Swap by swap: a nanobody against a minor tail protein

The target is a minor tail protein, and the sequence shown may be only one domain of it: MSYLIDQNGDTFDVRVVGLEDPLATAYPEMYGGEPTPQWVVDVTGIAEDLEPIKVVDFEQAYRTLQVIGRVYEAGGGGS
The starting nanobody, with residues counted in order along the chain: DVQLQASGGGSVQAGGSLRLSCVASQNTSNFFLLGWYRQVPGSQRERVALIYVDTLDYAGSVEGRFTISRDNAKNSIYLQMNNLKPEDSAVYYCRAINSRSYWGQGTQVTVSS

This is the structural model for those sequences.
């Protein structure tokens, strides 16, 4: 089963076929209405009690989405 | 299913150290999140230290005193707890997340003044 990473504006979602909602979403961190160099990865689609993950840059955010998709597939997915 | 087994708890005087271990039934590289939470009676479980892929995250109350680490070859994570305080007394739980969230059985840490 494959995962996809889709861009929508400034946000990136990791999705799997058959699920309506994304597993996780990455977007730039905002401070005072301005983007910082840091990014945020929201993982509530996997674990509702987790706070968004702050990462140092876009490369780390994208890498985090890739790992989430890969390990979700390895865990057999939620069916 | 994933099984997690935590160990290493015990009783120690304030200022002392303990090292907790958690062994997973799968390679720890198969999880995007690994970490430790703790709970005292009457409270919710609280975050202590987490590994998200390449990012480390510590609760403010333990930063500088606790160190989380991972050894994928041994399917294990560890929590080195230094300069322990009575308020660190709790049941400590390890957690792992892939497509689902898994919890270990707790290990008691008791710090006496």
């Amino acid at each position: 089963m494959s995962y996809l990473i889709d861009q929508n504006g400034d946000t990136f979602d990791v999705r799997v076929v058959g699920l309506e909602d994304p597993l996780a979403t990455a977007y730039p961190e905002m401070y005072g209405g301005e983007p910082t160099p840091q990014w945020v990865v929201d993982v509530t689609g996997i674990a509702e009690d987790l706070e968004p993950i702050k990462v140092v840059d876009f490369e780390q955010a994208y890498r985090t989405l890739q790992v989430i998709g890969r390990v979700y597939e390895a865990g057999g997915g939620g069916s | 299913d994933v099984q997690l087994q935590a160990s290493g708890g015990g009783s120690v005087q304030a200022g002392g150290s303990l090292r907790l271990s958690c062994v997973a039934s799968q390679n720890t590289s198969n999880f995007f999140l690994l970490g430790w939470y703790r709970q005292v009676p009457g409270s919710q479980r609280e975050r202590v230290a987490l590994i998200y892929v390449d990012t480390l995250d510590y609760a403010g109350s333990v930063e500088g005193r606790f160190t989380i680490s991972r050894d994928n070859a041994k399917n294990s994570i560890y929590l080195q707890m230094n300069n322990l305080k009575p308020e660190d007394s709790a049941v400590y739980y390890c957690r792992a997340i892939n497509s689902r969230s898994y919890w270990g059985q707790g290990t008691q840490v008791t710090v006496s003044s």
Every structure and every effect on binding described here is a computer prediction, judged at the binding interface, and not a laboratory measurement.

Q: The first candidate makes three swaps in CDR1, the nanobody's first binding loop: S29M, F32L and L33F. In the starting design, S29 lightly touches the target's V71, F32 packs against the target's V43, I46 and I68, and L33 packs against the target's L50. What happens to binding?

A: The trio is predicted to weaken binding, so the starting design stays the best so far. None of the three new side chains is placed with confidence. Leucine is smaller than phenylalanine and lacks its ring, so position 32 may fill its greasy site less well, but the three effects can't be separated.

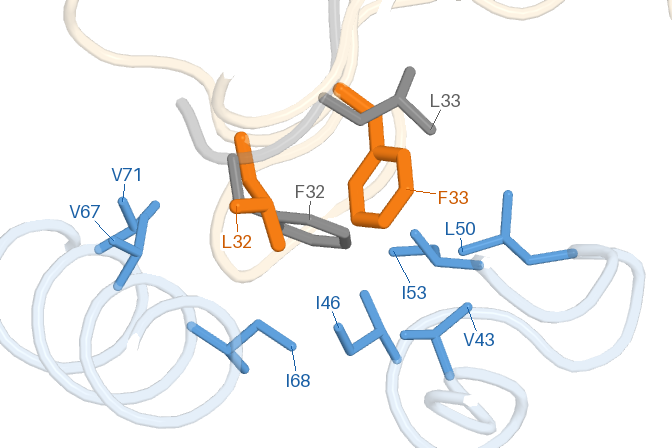
Close-up of F32L and L33F, with the old side chains in gray, the new ones in orange and the target's residues, including V43, I46, L50 and I68, in blue. Only one of the repeated predictions is pictured each time, with dashes for its possible hydrogen bonds; the description keeps to bonds found in a majority of the models.

Q: Next, from the same starting design, come N30Y and F32W in CDR1 with N98I in CDR3. N30 brushes the target's V71, F32 sits against V43, I46 and I68, and N98 packs on V71. Do larger or greasier side chains help?

A: Predicted affinity decreases, and the starting design is kept. The model can't settle where any of the new side chains goes. Tryptophan is bulkier than phenylalanine and may not fit the site F32 fills, though N30Y or N98I could equally be to blame.

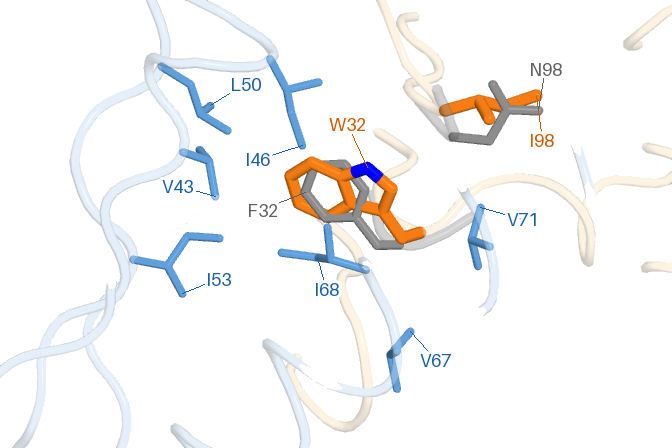
Close-up of F32W and N98I near the target's V43, I46, I68 and V71.

Q: A single swap follows: F31T, also in CDR1. F31 makes only light contact with the target's V71. How much does this residue matter?

A: A large predicted loss; the best design so far is unchanged. T31 has no reliable placement. One slight contact doesn't explain so big an effect, so the reason stays open.

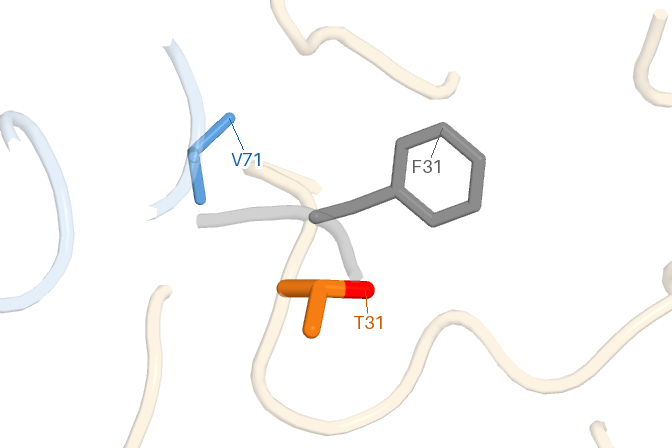
Close-up of F31T beside the target's V71.

Q: Attention moves to CDR3, where S99 packs on the target's Y72. The candidate is S99Q, a longer side chain that is still polar. Does it change the picture?

A: Hardly: predicted binding stays about level, and the starting design is retained. Q99 still packs on Y72, while neighboring N98 loses its contact with V71. That loss may offset whatever the longer side chain adds.

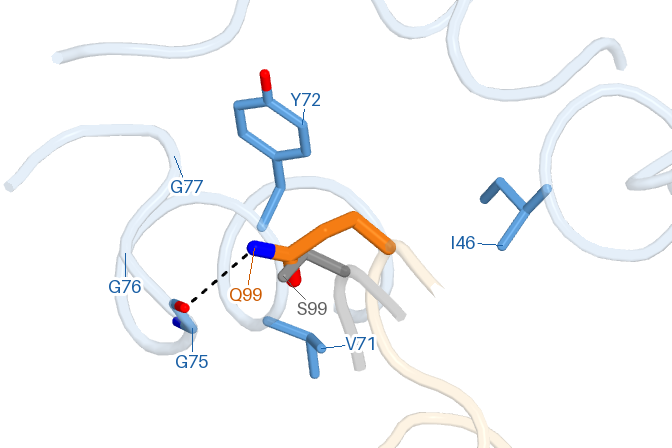
Close-up of S99Q near the target's I46, V71 and Y72.

Q: F32Y keeps the aromatic ring and adds a hydroxyl group. F32 still packs on the target's V43, I46 and I68. Is the ring enough?

A: No. The swap is predicted to weaken binding greatly, and the best design so far keeps F32. Y32 can't be placed with confidence. The likely problem is polarity, since the three target residues around this position are all hydrophobic.

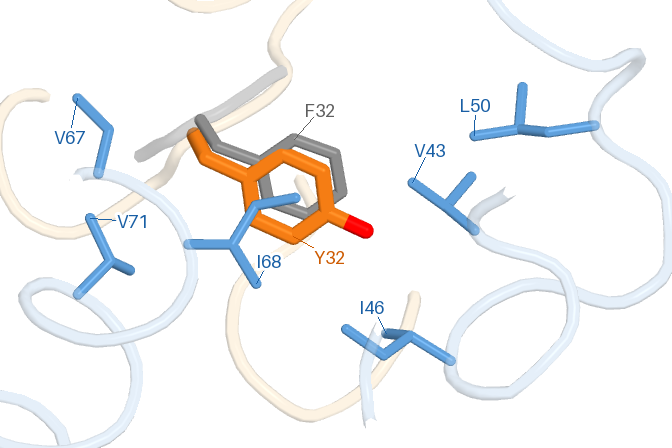
Close-up of F32Y among the target's V43, I46 and I68.

Q: Back at position 99, S99I replaces the small polar serine, which packs on the target's Y72, with a branched greasy residue. What does the model expect?

A: No real change in predicted affinity, so S99 stays. I99 keeps the contact with Y72, and N98 again lets go of V71. As with glutamine, a bigger side chain here seems to gain little while that neighboring contact is lost.

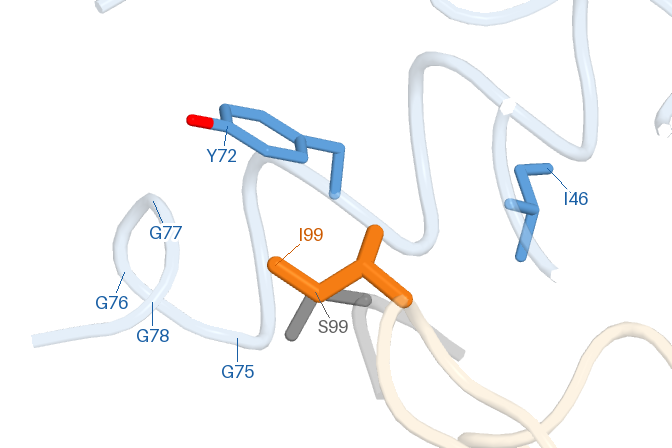
Close-up of S99I near the target's I46 and Y72.

Q: S99M puts a long, flexible, greasy side chain at the same spot, where serine touches only the target's Y72. Does it behave like the other two?

A: This one brings a predicted gain and becomes the best design so far. M99 packs on I46, V71 and Y72, although N98 loses its V71 contact once more. Methionine's length and greasiness probably let it reach hydrophobic neighbors that isoleucine and glutamine don't.

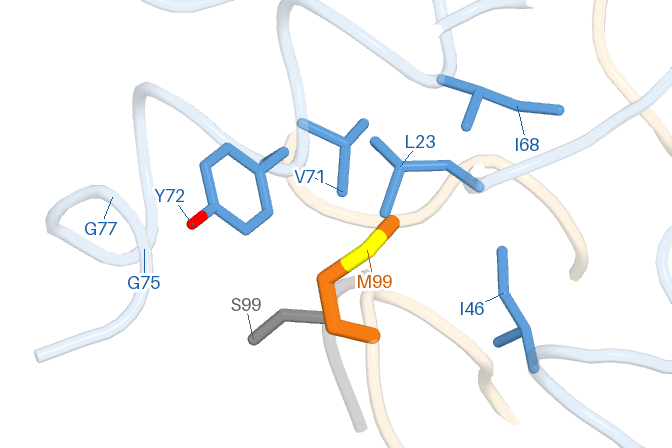
Close-up of S99M near the target's I46, V71 and Y72.

Q: With M99 in place, the next candidate is R95P, in CDR3. R95 forms a salt bridge with the target's D49. What if that charge goes?

A: Predicted affinity decreases sharply, and the M99 design remains the best so far. P95 has no dependable position. Proline carries no charge, so it can't replace the salt bridge, which probably accounts for much of the loss.

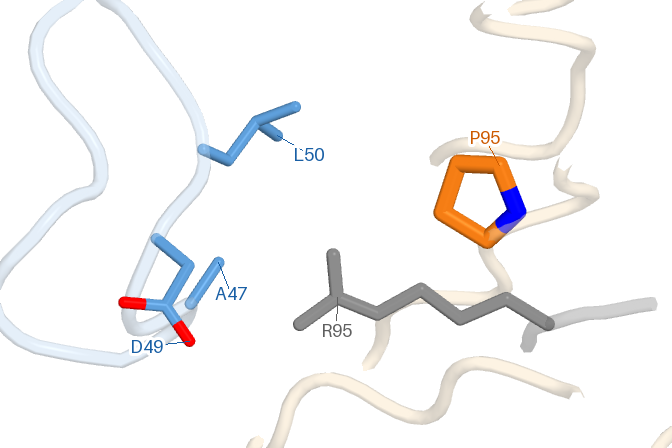
Close-up of R95P near the target's A47, D49 and L50.

Q: N98F swaps a modest polar residue of CDR3 for a large aromatic one. In the M99 design, N98 only grazes the target's I46 and V71. Is there room for more?

A: Apparently not: the swap is predicted to weaken binding by a wide margin, and N98 is kept. F98 isn't confidently placed. Its bulk may be too much for this position, though the light contacts of N98 don't prove it.

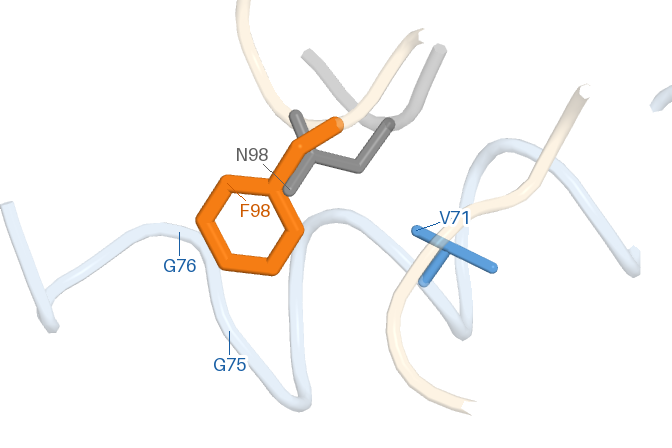
Close-up of N98F near the target's V71, G75 and G76.

Q: R95Q returns to the arginine that pairs with the target's D49, this time with a side chain that is polar but uncharged. Can polarity alone do the job?

A: Another large predicted loss, and R95 stays in the best design so far. Q95 makes no steady contact with the target. Elsewhere L33 packs on I53, while Y52 packs on V55 and its side chain hydrogen-bonds to the backbone of K54, yet these gains don't compensate. The missing positive charge is the likeliest reason.

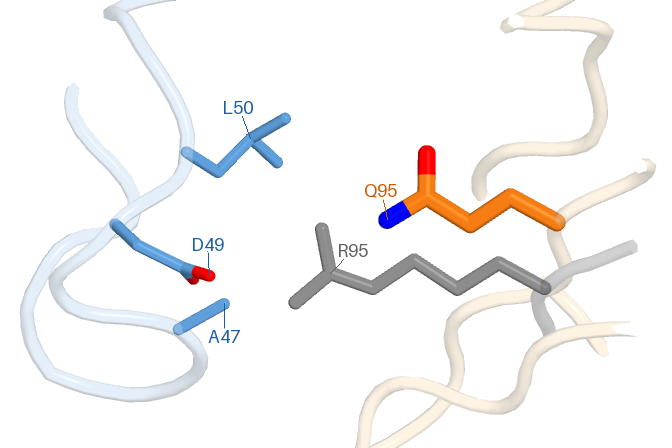
Close-up of R95Q near the target's A47, D49 and L50.

Q: Three swaps now arrive together: S29D in CDR1, Y52L in CDR2, and M99S, which restores the original serine in CDR3. S29 has no steady target contact, Y52 packs on the target's I53, and M99 packs on I46, V71 and Y72. Where does the balance fall?

A: The set is predicted to strengthen binding greatly and becomes the best design so far. L52 packs on V41, I53 and T64, D29 lightly touches V71, and S99 is back on Y72 alone. D57 now packs on I53, while L33 and I97 lose L50. Leucine's greasy side chain suits V41 and I53 and may contribute, but no candidate tests these swaps singly.

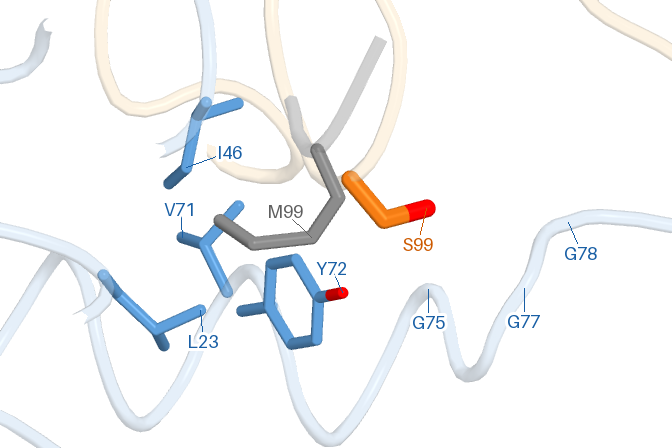
Close-up of M99S near the target's I46, V71 and Y72.

Q: Building on that design, the next candidate combines T55V and D57L in CDR2 with S99N in CDR3. T55 packs on the target's V55, D57 on I53, and S99 on Y72. Do these small changes add up?

A: They add up to a predicted loss, and the best design so far stands. V55 of the nanobody shifts to the target's Q60, L57 stays on I53, and N99 touches Y72 and G75. L33 and the nanobody's L50 both pack on the target's L50, and Y37 hydrogen-bonds to D49. Against this, F32 and L52 lose V43 and V41 respectively, which may cost more than the new contacts return.

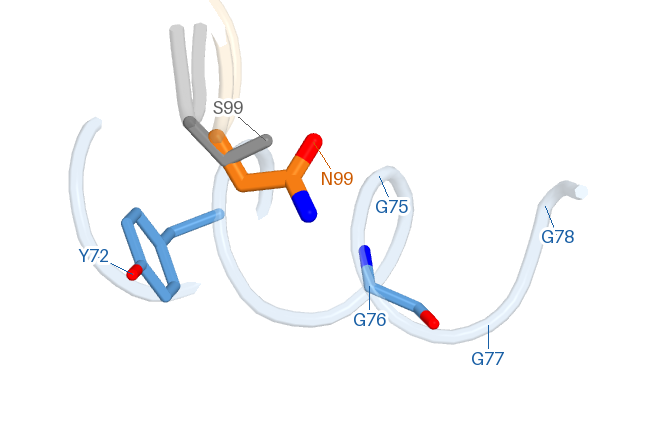
Close-up of S99N near the target's Y72 and G75.

Q: R95Y offers an aromatic side chain where arginine holds its salt bridge with the target's D49. Can a ring stand in for a charge?

A: Predicted affinity decreases greatly, so arginine is kept. Y95 only skims A47, and L33's renewed packing on L50 doesn't make up for it. Tyrosine is normally neutral, so the attraction to D49 is probably what is missed.

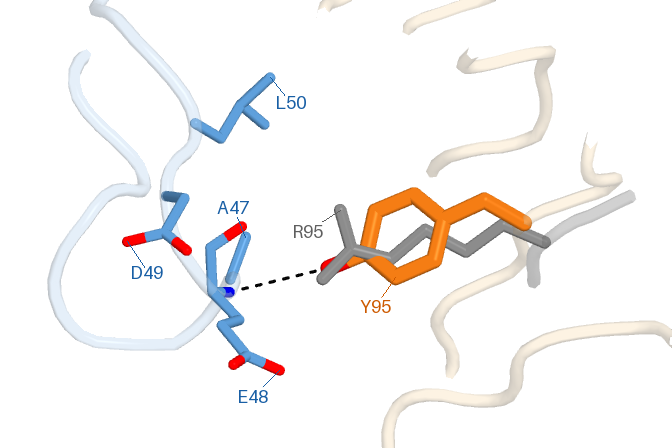
Close-up of R95Y near the target's A47, D49 and L50.

Q: Here V53Y and D54K in CDR2 come with N98L in CDR3. V53 packs on the target's T64 and V67, D54 forms a salt bridge with R63, and N98 makes light contact with I46, V71, Y72 and G75. What does the group do?

A: It is predicted to weaken binding severely, and nothing is carried forward. Y53 packs on R63 and V67, K54 barely meets Q60, and L98 packs on V71. L33 gains L50, but L52 loses V41 and D57 loses I53. D54K puts a positive charge near the positive R63, a plausible source of trouble, though the other swaps may share it.

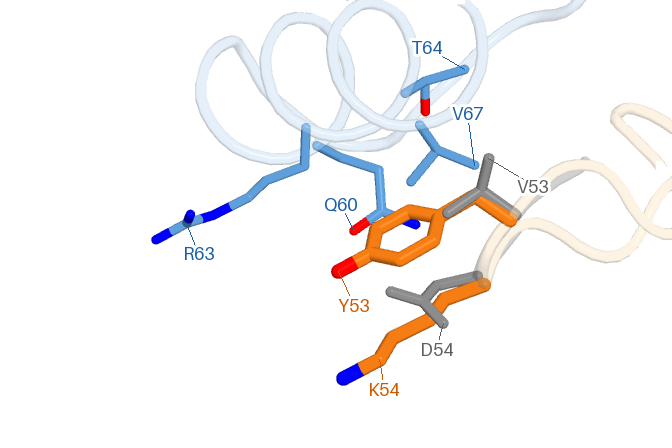
Close-up of V53Y and D54K near the target's Q60, R63, T64 and V67.

Q: T28I and N30D in CDR1 are joined by D57S in CDR2. T28 has no steady contact, N30 lightly touches the target's V71, and D57 packs on I53. Is this a gentler set?

A: It still gives a predicted loss, and the best design so far holds. I28 finds no steady contact, D30 touches V71 as lightly as before, and S57 only grazes I53. F32 also loses V43. Serine is smaller than aspartate, which may explain the thinner contact at I53, but not necessarily the whole result.

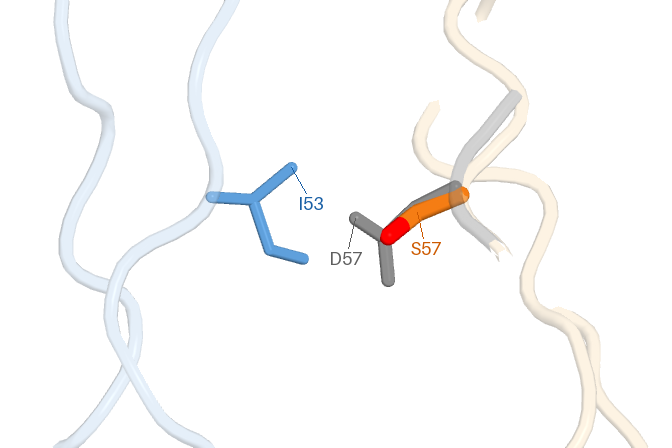
Close-up of D57S beside the target's I53.

Q: F32K places a charged side chain where phenylalanine packs on the target's V43, I46 and I68. How does the site take it?

A: Badly, with a large predicted loss, and F32 remains. K32 has no trustworthy placement. A positive charge is a poor match for three hydrophobic neighbors, which is the likely reason.

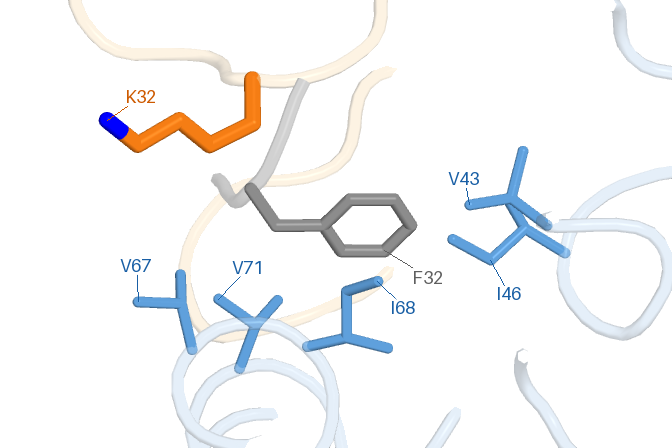
Close-up of F32K near the target's V43, I46 and I68.

Q: T55R in CDR2 is combined with I97T and N98G in CDR3. T55 packs on the target's V55, I97 lightly touches I46, A47, L50 and V71, and N98 lightly touches I46, V71, Y72 and G75. What follows?

A: Binding is predicted to weaken greatly, and the best design so far is unchanged. R55's side chain hydrogen-bonds to the backbone of K54, but T97 keeps only a light touch on I46, and G98 on I46 and V71. L33 gains L50, while L52 loses V41 and T64 and D57 loses I53. The smaller CDR3 side chains may contribute; the swaps can't be told apart.

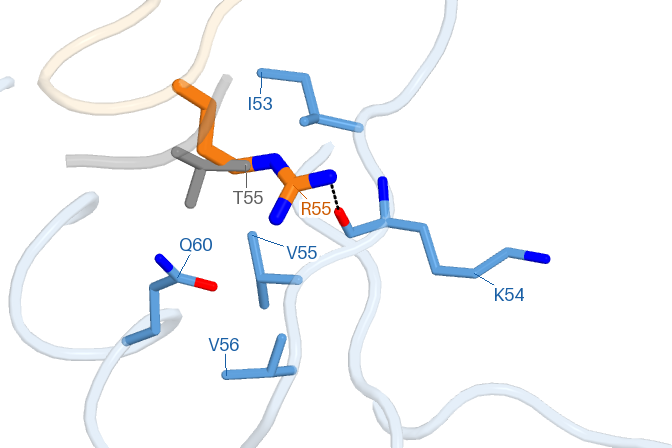
Close-up of T55R near the target's I53, K54, V55 and Q60.

Q: Last comes R95P again, now in the design carrying D29 and L52. R95 still forms its salt bridge with the target's D49. Does the new background soften the swap?

A: It doesn't: the predicted loss is again large, and R95 stays. P95 makes no steady contact. L33 packs on L50, Y37's side chain hydrogen-bonds to the backbone of D49, and R47 forms a salt bridge with E51, yet none of this appears to replace the R95 to D49 pairing.

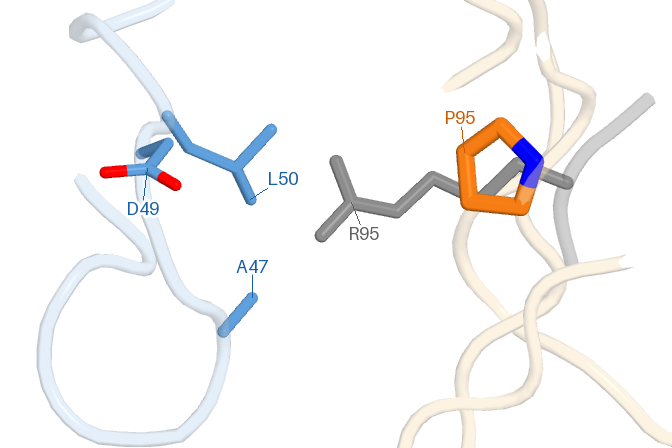
Close-up of R95P, in the later design, near the target's A47, D49 and L50.

The overall best is the design with S29D and Y52L, its position 99 being serine as at the start. It is predicted to bind far better than the starting nanobody.

The best design's sequence: DVQLQASGGGSVQAGGSLRLSCVASQNTDNFFLLGWYRQVPGSQRERVALILVDTLDYAGSVEGRFTISRDNAKNSIYLQMNNLKPEDSAVYYCRAINSRSYWGQGTQVTVSS

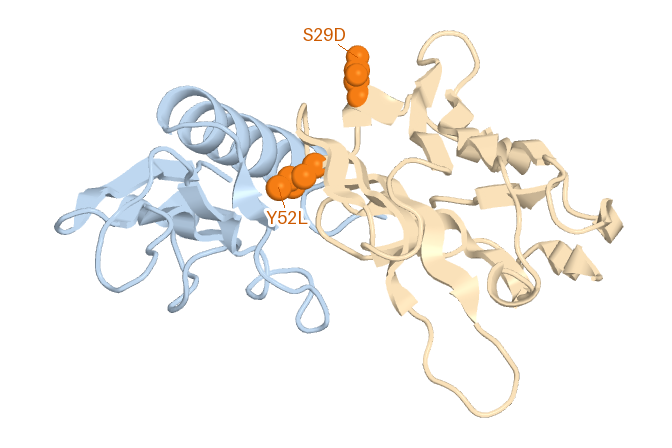
The whole final complex, with the target in pale blue, the nanobody in pale orange and the side chains that differ from the start as orange spheres.

What does this target want from a binder? The predictions favor arginine at position 95, facing D49: proline, glutamine and tyrosine each bring a large predicted loss on their own. They also favor phenylalanine at 32, against V43, I46 and I68. Tyrosine and lysine fail there alone, and leucine and tryptophan fail in company, so polar or charged replacements are the clearest ones to avoid. F31 is worth keeping too, for reasons the contacts don't show.

In CDR2, leucine at 52 suits the patch of V41, I53 and T64, though its benefit was seen only alongside other swaps. V53 on T64 and V67, D54 paired with R63, T55 on V55 and D57 on I53 complete the surface. Changes at these four were tried only in losing groups, so keeping them is the cautious choice, and a positive charge at 54 looks especially risky. At 98, a large aromatic is best avoided. Position 99 is more forgiving: glutamine and isoleucine matched serine, and methionine improved on it in the starting design, yet the best design has serine there, and methionine was never tried alongside D29 and L52.